Scientist: The starting design is an 86-residue minibinder against bacterial Endonuclease V, a DNA repair enzyme.

The target is: MLACVDVHYQEHEARGALLLFADWAATASVEQRLVHLPAAAEYQPGHFYERELPVLLALLAQVDQPLAAVLIDGYVWLGSAAEKGLGAHLYEALGRRVPVVGVAKTAFKGSGFAVPVLRGGATRPLYVTAVGMEPDVAAERVRTMHGSYRVPTLLKEVDRLSRG

The binder is: MELSKEKEEAYAKIIYRVFEPLLSHLTGLKGKVEKTDDKIIMSADGKEKTLSLKSEEFQKLASREDAAEFAVAMVYAFYEYLKKNR

A model of the two together, with the target as the first chain:
């Protein structure tokens, strides 16, 4: 089983969504999960992962199935110096037992650890990072995900589900 | 108000999964949570907080209908307890 997750913030609420799917090329999810949390938690400014990580942990806590990987909207590693991104923090919080794949839509400055992935005839790549899995393997898996557009079907679906 | 047996089991499952990773994220501490028939016991850094399932504090937390929201709220309540008892 695989999971993809996304979080949307509106006013004082965070809405998290998770899609569970059988394999990388799946056309549809087999299960979905939602969580709503107050977004007014007092976090340190400048640490994106501080406000998202509780939502992701709450979503993943609802999954009974063993996961081969978790896909997030964002980076595992930031820049060329391997600074920890949301995905690296999630991997550590999951006890380093579940691979995390970051799929970002925009380049991060100096994205030395990101593997570009072109899909759907798009000229602008997705940027794939990973931990617990080789980045080149993760990038190829993302390339094979269902969909004829730049962004895989299930990653678009989980984003839509998080927005309500 | 008491939880149904099914709701109690769902809540316990989620808090057992969320407690350690979320507490570690918030504090860097390794904690433990244990639920008995009548209370929840949370510990970290040599400190312990016990909540009876009939207590007003627990009932306010458990008024949340979502097990994941409840579990996160429990961790934050313990985090506040740790901050006040440094």
């Amino acid at each position: 089983m695989l999971a993809c997750v996304d979080v949307h913030y509106q006013e004082h609420e965070a809405r998290g969504a998770l899609l569970l799917f059988a394999d990388w090329a799946a056309t549809a999810s087999v299960e979905q999960r939602l969580v709503h949390l107050p977004a007014a938690a007092e976090y340190q400014p400048g640490h994106f992962y501080e406000r998202e990580l509780p939502v992701l942990l709450a979503l993943l806590a609802q999954v009974d199935q063993p996961l081969a990987a978790v896909l997030i909207d964002g980076y595992v590693w930031l820049g060329s110096a391997a600074e920890k991104g949301l995905g690296a923090h999630l991997y550590e919080a999951l006890g380093r037992r579940v691979p995390v794949v970051g799929v970002a839509k925009t380049a991060f400055k100096g994205s030395g650890f990101a593997v570009p992935v072109l899909r759907g005839g798009a000229t602008r790549p997705l940027y794939v990072t990973a931990v617990g899995m080789e980045p080149d393997v993760a990038a190829e898996r993302v390339r094979t995900m269902h969909g004829s557009y730049r962004v895989p079907t299930l990653l678009k679906e989980v984003d839509r589900l998080s927005r309500g | 108000m008491e939880l149904s047996k099914e709701k109690e089991e769902a809540y316990a499952k989620i808090i057992y999964r969320v407690f350690e990773p979320l507490l570690s994220h918030l504090t860097g501490l390794k904690g433990k949570v244990e639920k008995t028939d009548d209370k929840i016991i949370m510990s970290a850094d040599g400190k312990e907080k016990t909540l009876s399932l009939k207590s007003e504090e627990f009932q306010k937390l458990a008024s949340r209908e979502d097990a994941a929201e409840f579990a996160v709220a429990m961790v934050y309540a313990f985090y506040e307890y740790l901050k006040k008892n440094r």

How does it sit?

Colleague: On the binder's first helix, Ile14, Pro21, Leu22 and His25 lie along the target helix spanning Tyr49 to Gln62, while Lys13 and Arg17 form salt bridges to target Asp64. On its third helix, Ala68 meets target Ala58, and Glu69 and Val72 meet Leu37 on a target strand. All structures and binding effects here are computed, with nothing measured.

Scientist: Call the best design so far the reference. Binder Pro21 touches target Leu57 and Ala93, and Val72 touches Leu37. What about Pro21 to Leu with Val72 to Gln?

Colleague: That variant is predicted to bind far worse, with no reliable placement. A polar amide may suit Leu37 poorly, though either swap could be responsible.

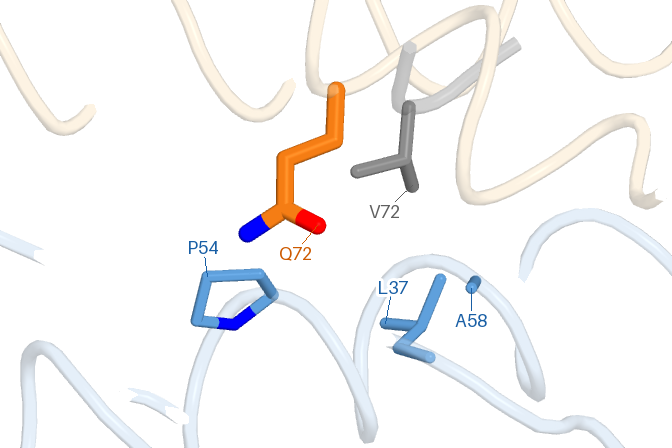
Val72 to Gln near target Leu37, Pro54 and Ala58, with the old side chain gray, the new orange and target residues blue. Here and below, any dashes link polar atoms that lie close in one sampled model; the description keeps to bonds found in a majority of the models.

Scientist: Binder Lys35, on a strand, and Ala73, on the third helix, make no steady target contact. Try Lys35 to Leu and Ala73 to Leu.

Colleague: Predicted binding is far better, making this the reference. Leu73 reaches target Pro38, and binder Arg64 gains a salt bridge to target Glu13. Leucine plausibly covers nonpolar surface that alanine cannot reach. Leu35 stays out of contact but could contribute indirectly.

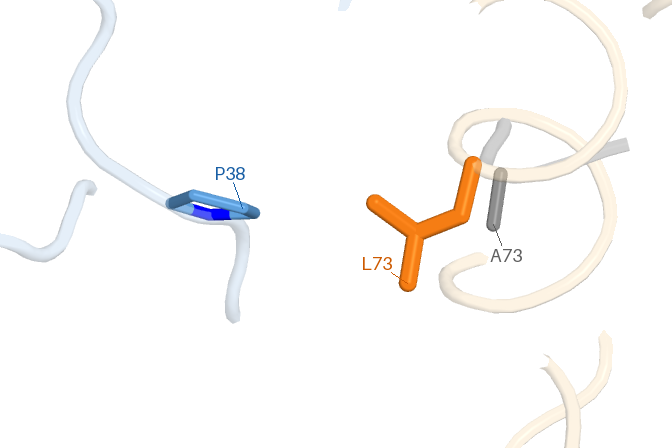
Ala73 to Leu beside target Pro38.

Scientist: Binder Ala68 now meets target Ala58 and Gln62, and Glu69 meets Leu37. What about Ala68 to Pro and Glu69 to Leu?

Colleague: The pair is predicted to bind far worse. Leu69 adds target Pro54, Val55 and Ala58, but Pro68 loses Ala58, the binder shifts, and its first helix loses contacts. Proline may distort the third helix.

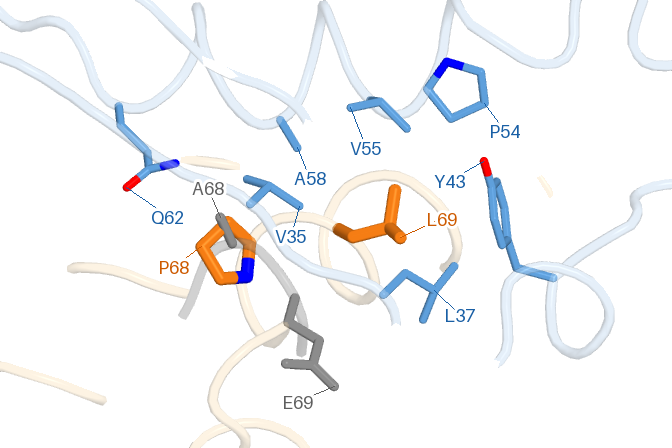
Ala68 to Pro and Glu69 to Leu near target Leu37, Ala58 and Gln62.

Scientist: Binder His25 rests against target Tyr49, Glu50 and Leu53, while Ala10 has no steady partner. And Ala10 to Leu with His25 to Phe?

Colleague: This one is predicted to bind better and becomes the reference. Phe25 keeps those neighbors and adds target His89, while Leu10 finds no steady contact. A less polar ring probably suits Tyr49 and Leu53, though neither swap is isolated.

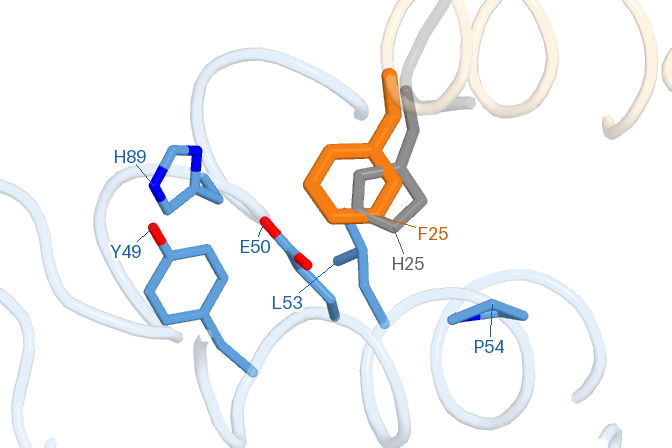
His25 to Phe among target Tyr49, Glu50, Leu53 and His89.

Scientist: Binder Tyr76 lies against target Pro54, and Ser4 and Glu80 make no steady contact. What of Ser4 to Thr, Tyr76 to Gln and Glu80 to Asp?

Colleague: Binding is predicted to be better, so all three enter the reference. Gln76 only grazes Pro54, and the other two remain uninvolved. The binder shifts: its Pro21 gains target Leu57, and its Arg64 hydrogen-bonds to the backbone of target Gln62, though near the like-charged Arg33. The Lys13 salt bridge and Phe25's contact with His89 disappear. Removing the bulky ring may permit this seating.

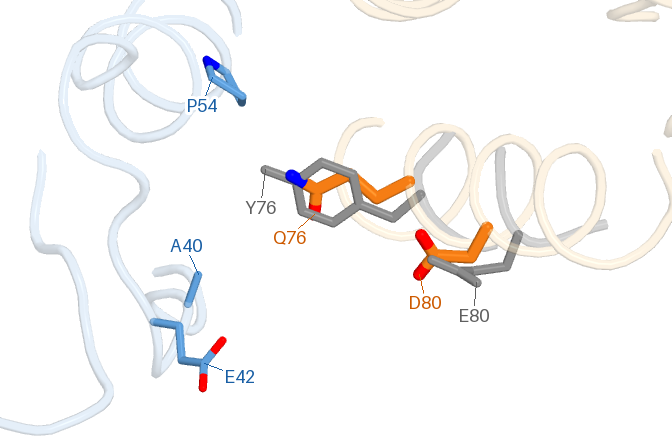
Tyr76 to Gln and Glu80 to Asp near target Ala40, Glu42 and Pro54.

Scientist: Binder Ile14 touches target Ala61 and Gln62, Ala68 touches Ala58 and Gln62, and Leu73 covers Leu37 and Pro38. Suppose Ile14 to Ala, Ala68 to Gln and Leu73 to Val?

Colleague: They are predicted to bind far worse, without a dependable pose. Two nonpolar side chains shrink while a small one grows, perhaps leaving both gaps and crowding.

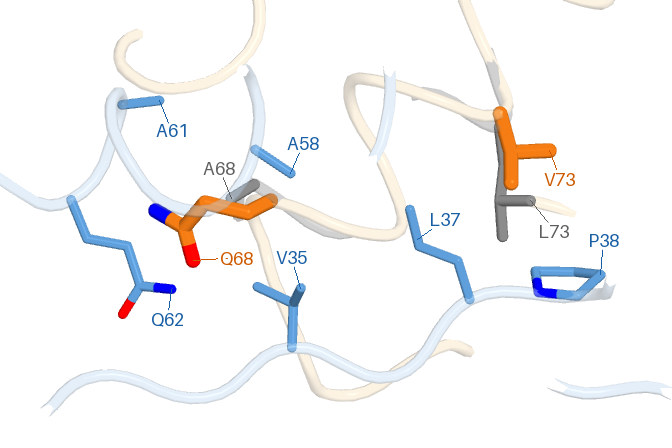
Ala68 to Gln and Leu73 to Val near target Leu37, Pro38, Ala58 and Gln62.

Scientist: Binder Arg64 engages target Gln62 and forms a salt bridge with Asp64. Binder Glu65 touches Leu34 and Val35 and hydrogen-bonds to His36 and Gln62. What about Arg64 to His and Glu65 to Val?

Colleague: The prediction is far worse binding. Neither new residue holds a steady contact, probably because both are too short to rebuild that polar network.

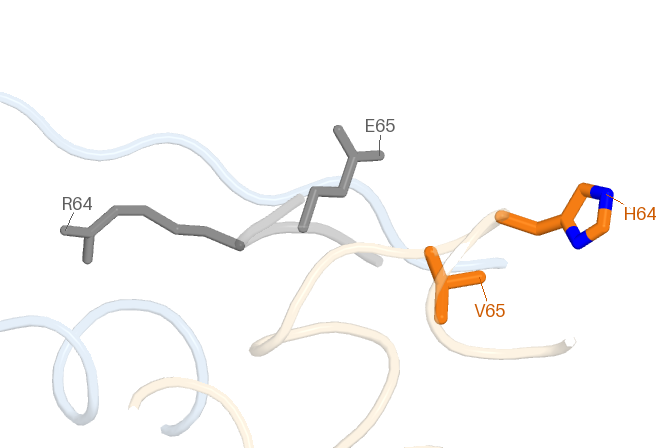
Arg64 to His and Glu65 to Val, with the old binder laid onto the new pose and no target residue close enough to draw.

Scientist: Take Glu65 to Arg, at that His36 contact, with Val72 to Thr, where the binder's valine meets target Leu37 and Pro54.

Colleague: The variant is predicted to bind far worse, and its placement is uncertain. Reversing the charge may break the His36 bond, while threonine brings a hydroxyl to nonpolar surface.

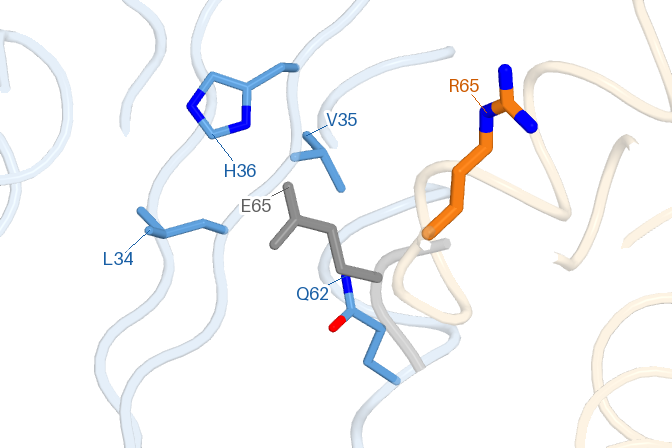
Glu65 to Arg near target Leu34, Val35, His36 and Gln62, with the variant laid onto the earlier design's pose.

Scientist: Binder Phe25 touches target Tyr49, Glu50 and Leu53. Binder Glu69 now runs along Val35, His36 and Leu37, hydrogen-bonding to the His36 backbone. How do Phe25 to Trp and Glu69 to Leu fare?

Colleague: They are predicted to bind worse. Trp25 trades Tyr49 and Glu50 for His89, and Leu69 retains only Leu37. The larger ring may fit less well, and leucine's side chain cannot hydrogen-bond.

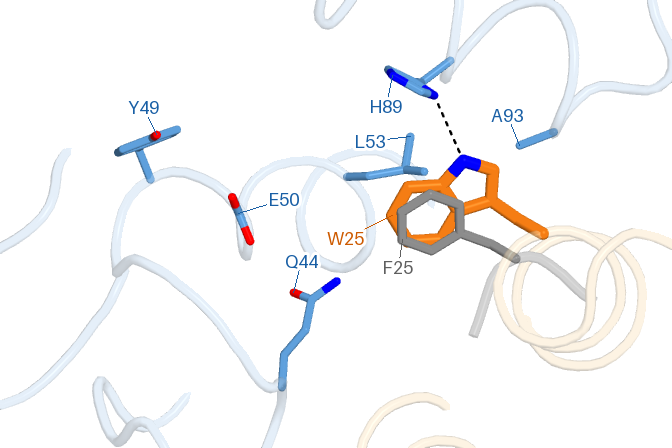
Phe25 to Trp near target Tyr49, Glu50, Leu53 and His89.

Scientist: Binder Leu73 covers target Leu37 and Pro38, and Gln76 brushes Pro54. What about Leu73 to Ile with Gln76 to Tyr?

Colleague: Modelled binding is far worse. Ile73 loses Leu37, Tyr76 returns to Pro54, and the contacts Pro21 and Arg64 gained alongside Gln76 disappear. Tyrosine may restore the earlier seating, though isoleucine's different branching could also matter.

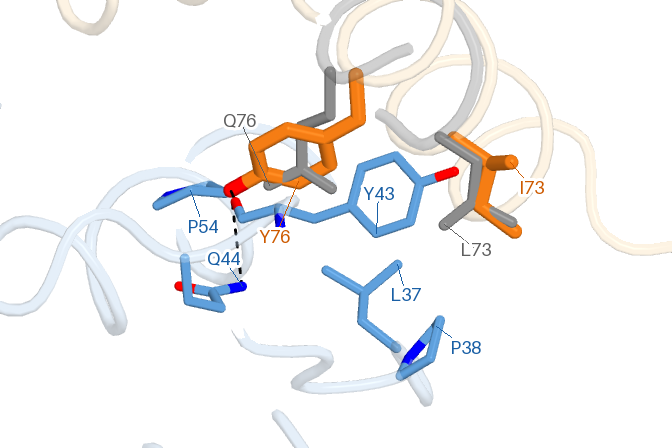
Leu73 to Ile and Gln76 to Tyr near target Leu37, Pro38 and Pro54.

Scientist: Binder Arg17 touches target Ala61, hydrogen-bonds to its backbone and pairs with Asp64. Try Arg17 to Lys, plus Leu73 to Lys at the Leu37 and Pro38 patch.

Colleague: That is predicted to bind far worse, and no trustworthy pose emerges. Position 17 keeps its charge, but position 73 gains one against nonpolar residues, which is probably costly.

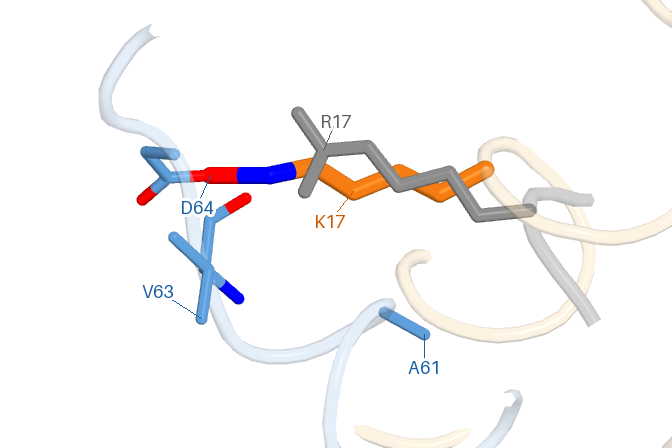
Arg17 to Lys near target Ala61, Val63 and Asp64.

Scientist: Binder Leu22 sits against target Pro54 and Leu57, and Arg64 against Gln62 and Asp64. And Leu22 to Gln with Arg64 to Lys?

Colleague: Far worse binding is predicted, with no clear docking position. Glutamine may weaken the hydrophobic contact, and lysine offers fewer hydrogen-bonding options than arginine.

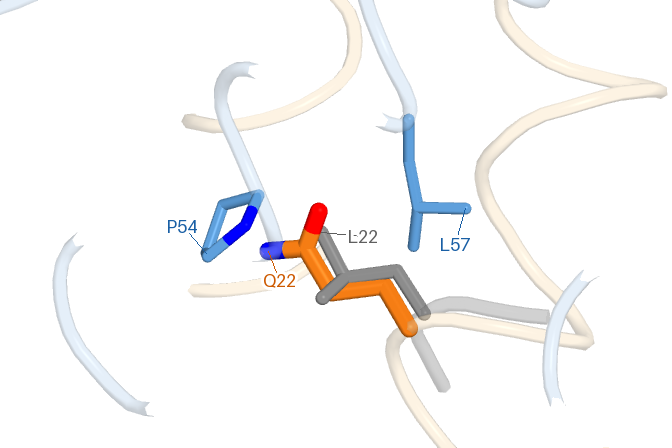
Leu22 to Gln beside target Pro54 and Leu57.

Scientist: What about Glu69 to Leu, along target Val35 to Leu37, with Gln76 to Arg, where the binder skims Pro54?

Colleague: Together they are predicted to bind far worse. Leu69 keeps only Leu37, Arg76 just brushes target Ala41, and binder Val72 loses Pro54. Leu69 has now fared badly with different partners, suggesting that glutamate suits this strand better.

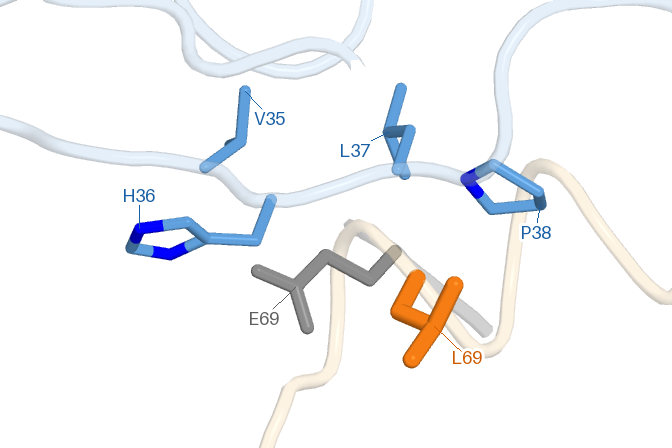
Glu69 to Leu near target Val35, His36, Leu37 and Pro38.

Scientist: Binder Ile14 and Arg17 flank target Ala61, and Glu69 bonds to the His36 backbone. Consider Ile14 to Leu, Arg17 to Lys and Glu69 to Lys.

Colleague: The trio is predicted to bind far worse, and the binder moves. Leu14 loses target Gln62, Lys17 adds a bond to the Val63 backbone but loses the Asp64 salt bridge, and Lys69 retains only Leu37. Both helices seem to lose grip.

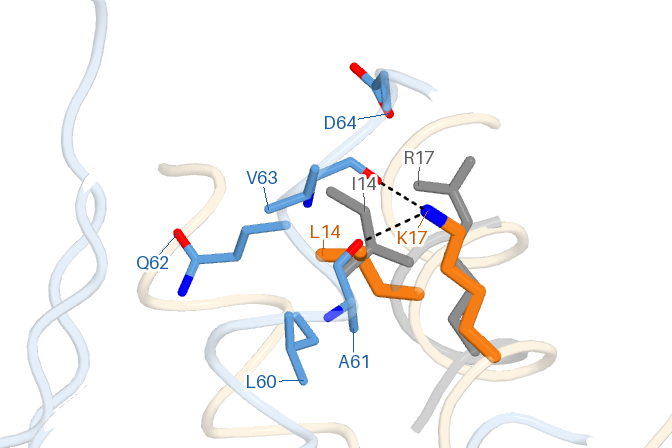
Ile14 to Leu and Arg17 to Lys near target Ala61, Gln62, Val63 and Asp64.

Scientist: Binder Arg17 pairs with target Asp64, Glu65 bonds to His36, and Lys39, on a strand, has no steady partner. What of Arg17 to Lys, Lys39 to Glu and Glu65 to Gly?

Colleague: Predicted binding comes out far worse. Lys17 keeps arginine's contacts and adds target Val63, but neither Glu39 nor Gly65 engages the target. Glycine is the likelier culprit, removing a side chain and possibly loosening the helix.

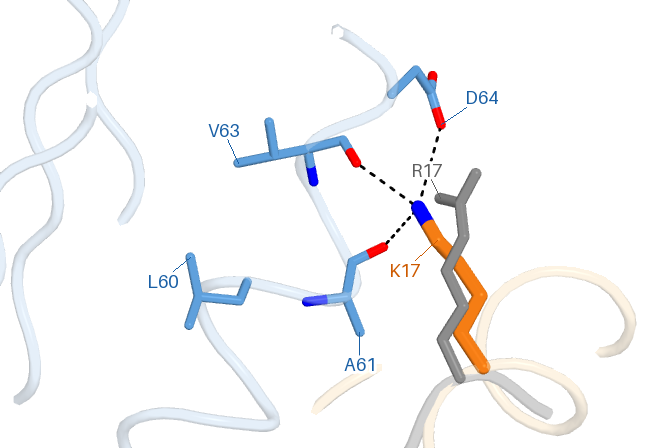
Arg17 to Lys beside target Leu60, Ala61, Val63 and Asp64.

Scientist: Binder Leu10 now grazes target Asp64, and Leu22 touches Pro54 and Leu57. How about Leu10 to Ala and Leu22 to Met?

Colleague: This variant is predicted to bind far worse. Ala10 makes no steady contact, Met22 loses Leu57, and binder Arg64 lets go of target Gln62. Flexible methionine may fill the site less well, but Leu10 could matter too.

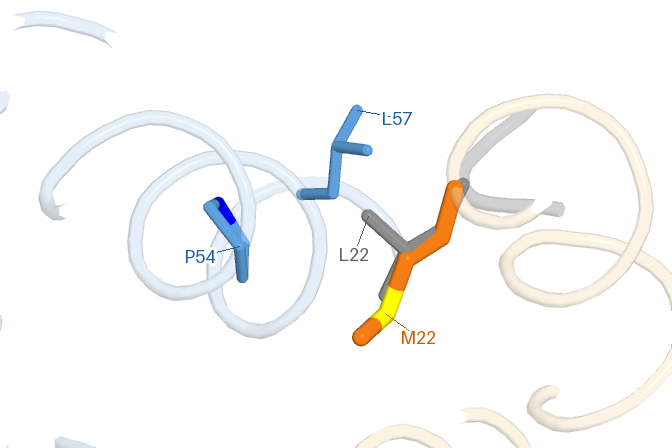
Leu22 to Met beside target Pro54 and Leu57.

Scientist: And Arg17 to Lys, facing target Ala61 and Asp64, with Glu65 to Asp, facing His36?

Colleague: Although both charges are preserved, it is predicted to bind far worse. Lys17 retains the salt bridge, but Asp65 has no steady contact. Aspartate is one carbon shorter, so reach appears to matter.

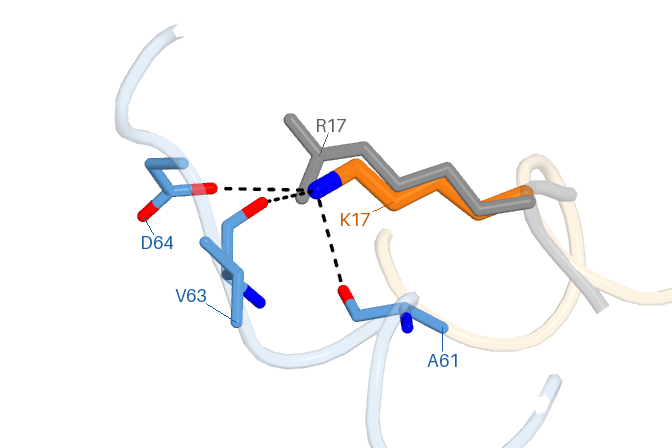
Arg17 to Lys near target Ala61, Val63 and Asp64.

Scientist: Binder Pro21 touches target Leu57 and Ala93, Arg64 pairs with Asp64, and Glu65 bonds to His36. What about Pro21 to Gly, Arg64 to Lys and Glu65 to Lys?

Colleague: They are predicted to bind far worse, with no convincing pose. Losing proline's ring and altering both polar anchors probably weakens the two helices together.

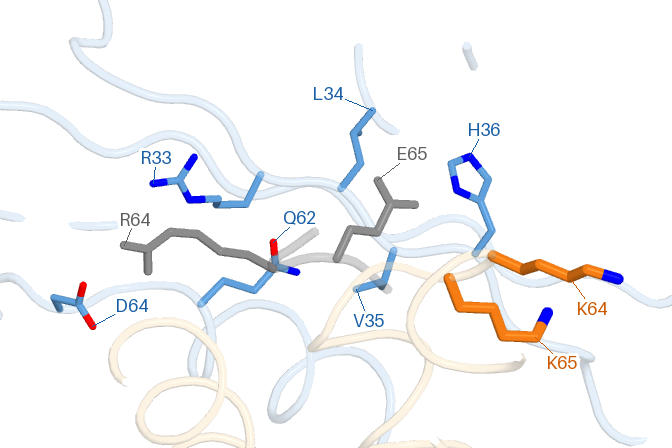
Arg64 to Lys and Glu65 to Lys near target His36, Gln62 and Asp64, with the variant laid onto the earlier design's pose.

Scientist: Which design is best overall?

Colleague: The reference carrying Thr4, Leu10, Phe25, Leu35, Leu73, Gln76 and Asp80. It is predicted to bind far better than the start, with a confidently modelled interface.

Its sequence is: MELTKEKEELYAKIIYRVFEPLLSFLTGLKGKVELTDDKIIMSADGKEKTLSLKSEEFQKLASREDAAEFAVLMVQAFYDYLKKNR

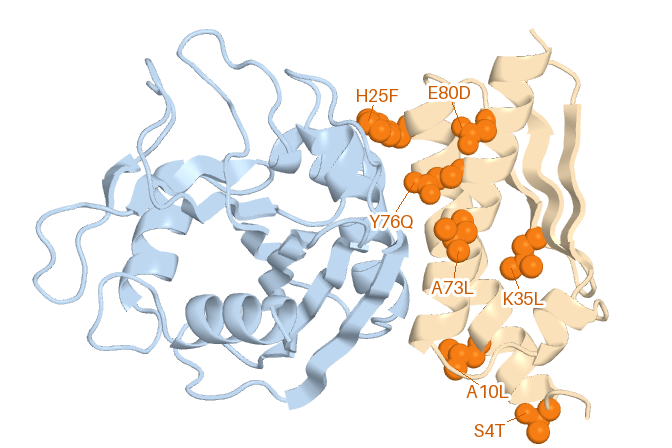
The whole final complex, with the target pale blue, the binder pale orange and side chains that differ from the start as orange spheres.

Scientist: So what does this target want?

Colleague: Swaps always come in groups, so individual preferences are inferences. Along the target helix, the predictions favor nonpolar binder residues: Ile14 at Ala61, Pro21 and Leu22 at Leu57, Phe25 at Tyr49 and Leu53, and small Ala68 at Ala58. They favor Val72 and Leu73 over target Leu37, with Leu73 reaching Pro38.

The favored polar anchors are long: binder Arg17 and Arg64 toward target Asp64 and nearby backbone, and binder Glu65 and Glu69 toward target His36. The predictions argue against shortening Glu65, reversing either glutamate's charge, putting leucine at 69 or proline at 68, placing polar groups at 22, 72 or 73, and replacing Gln76 with something bulkier.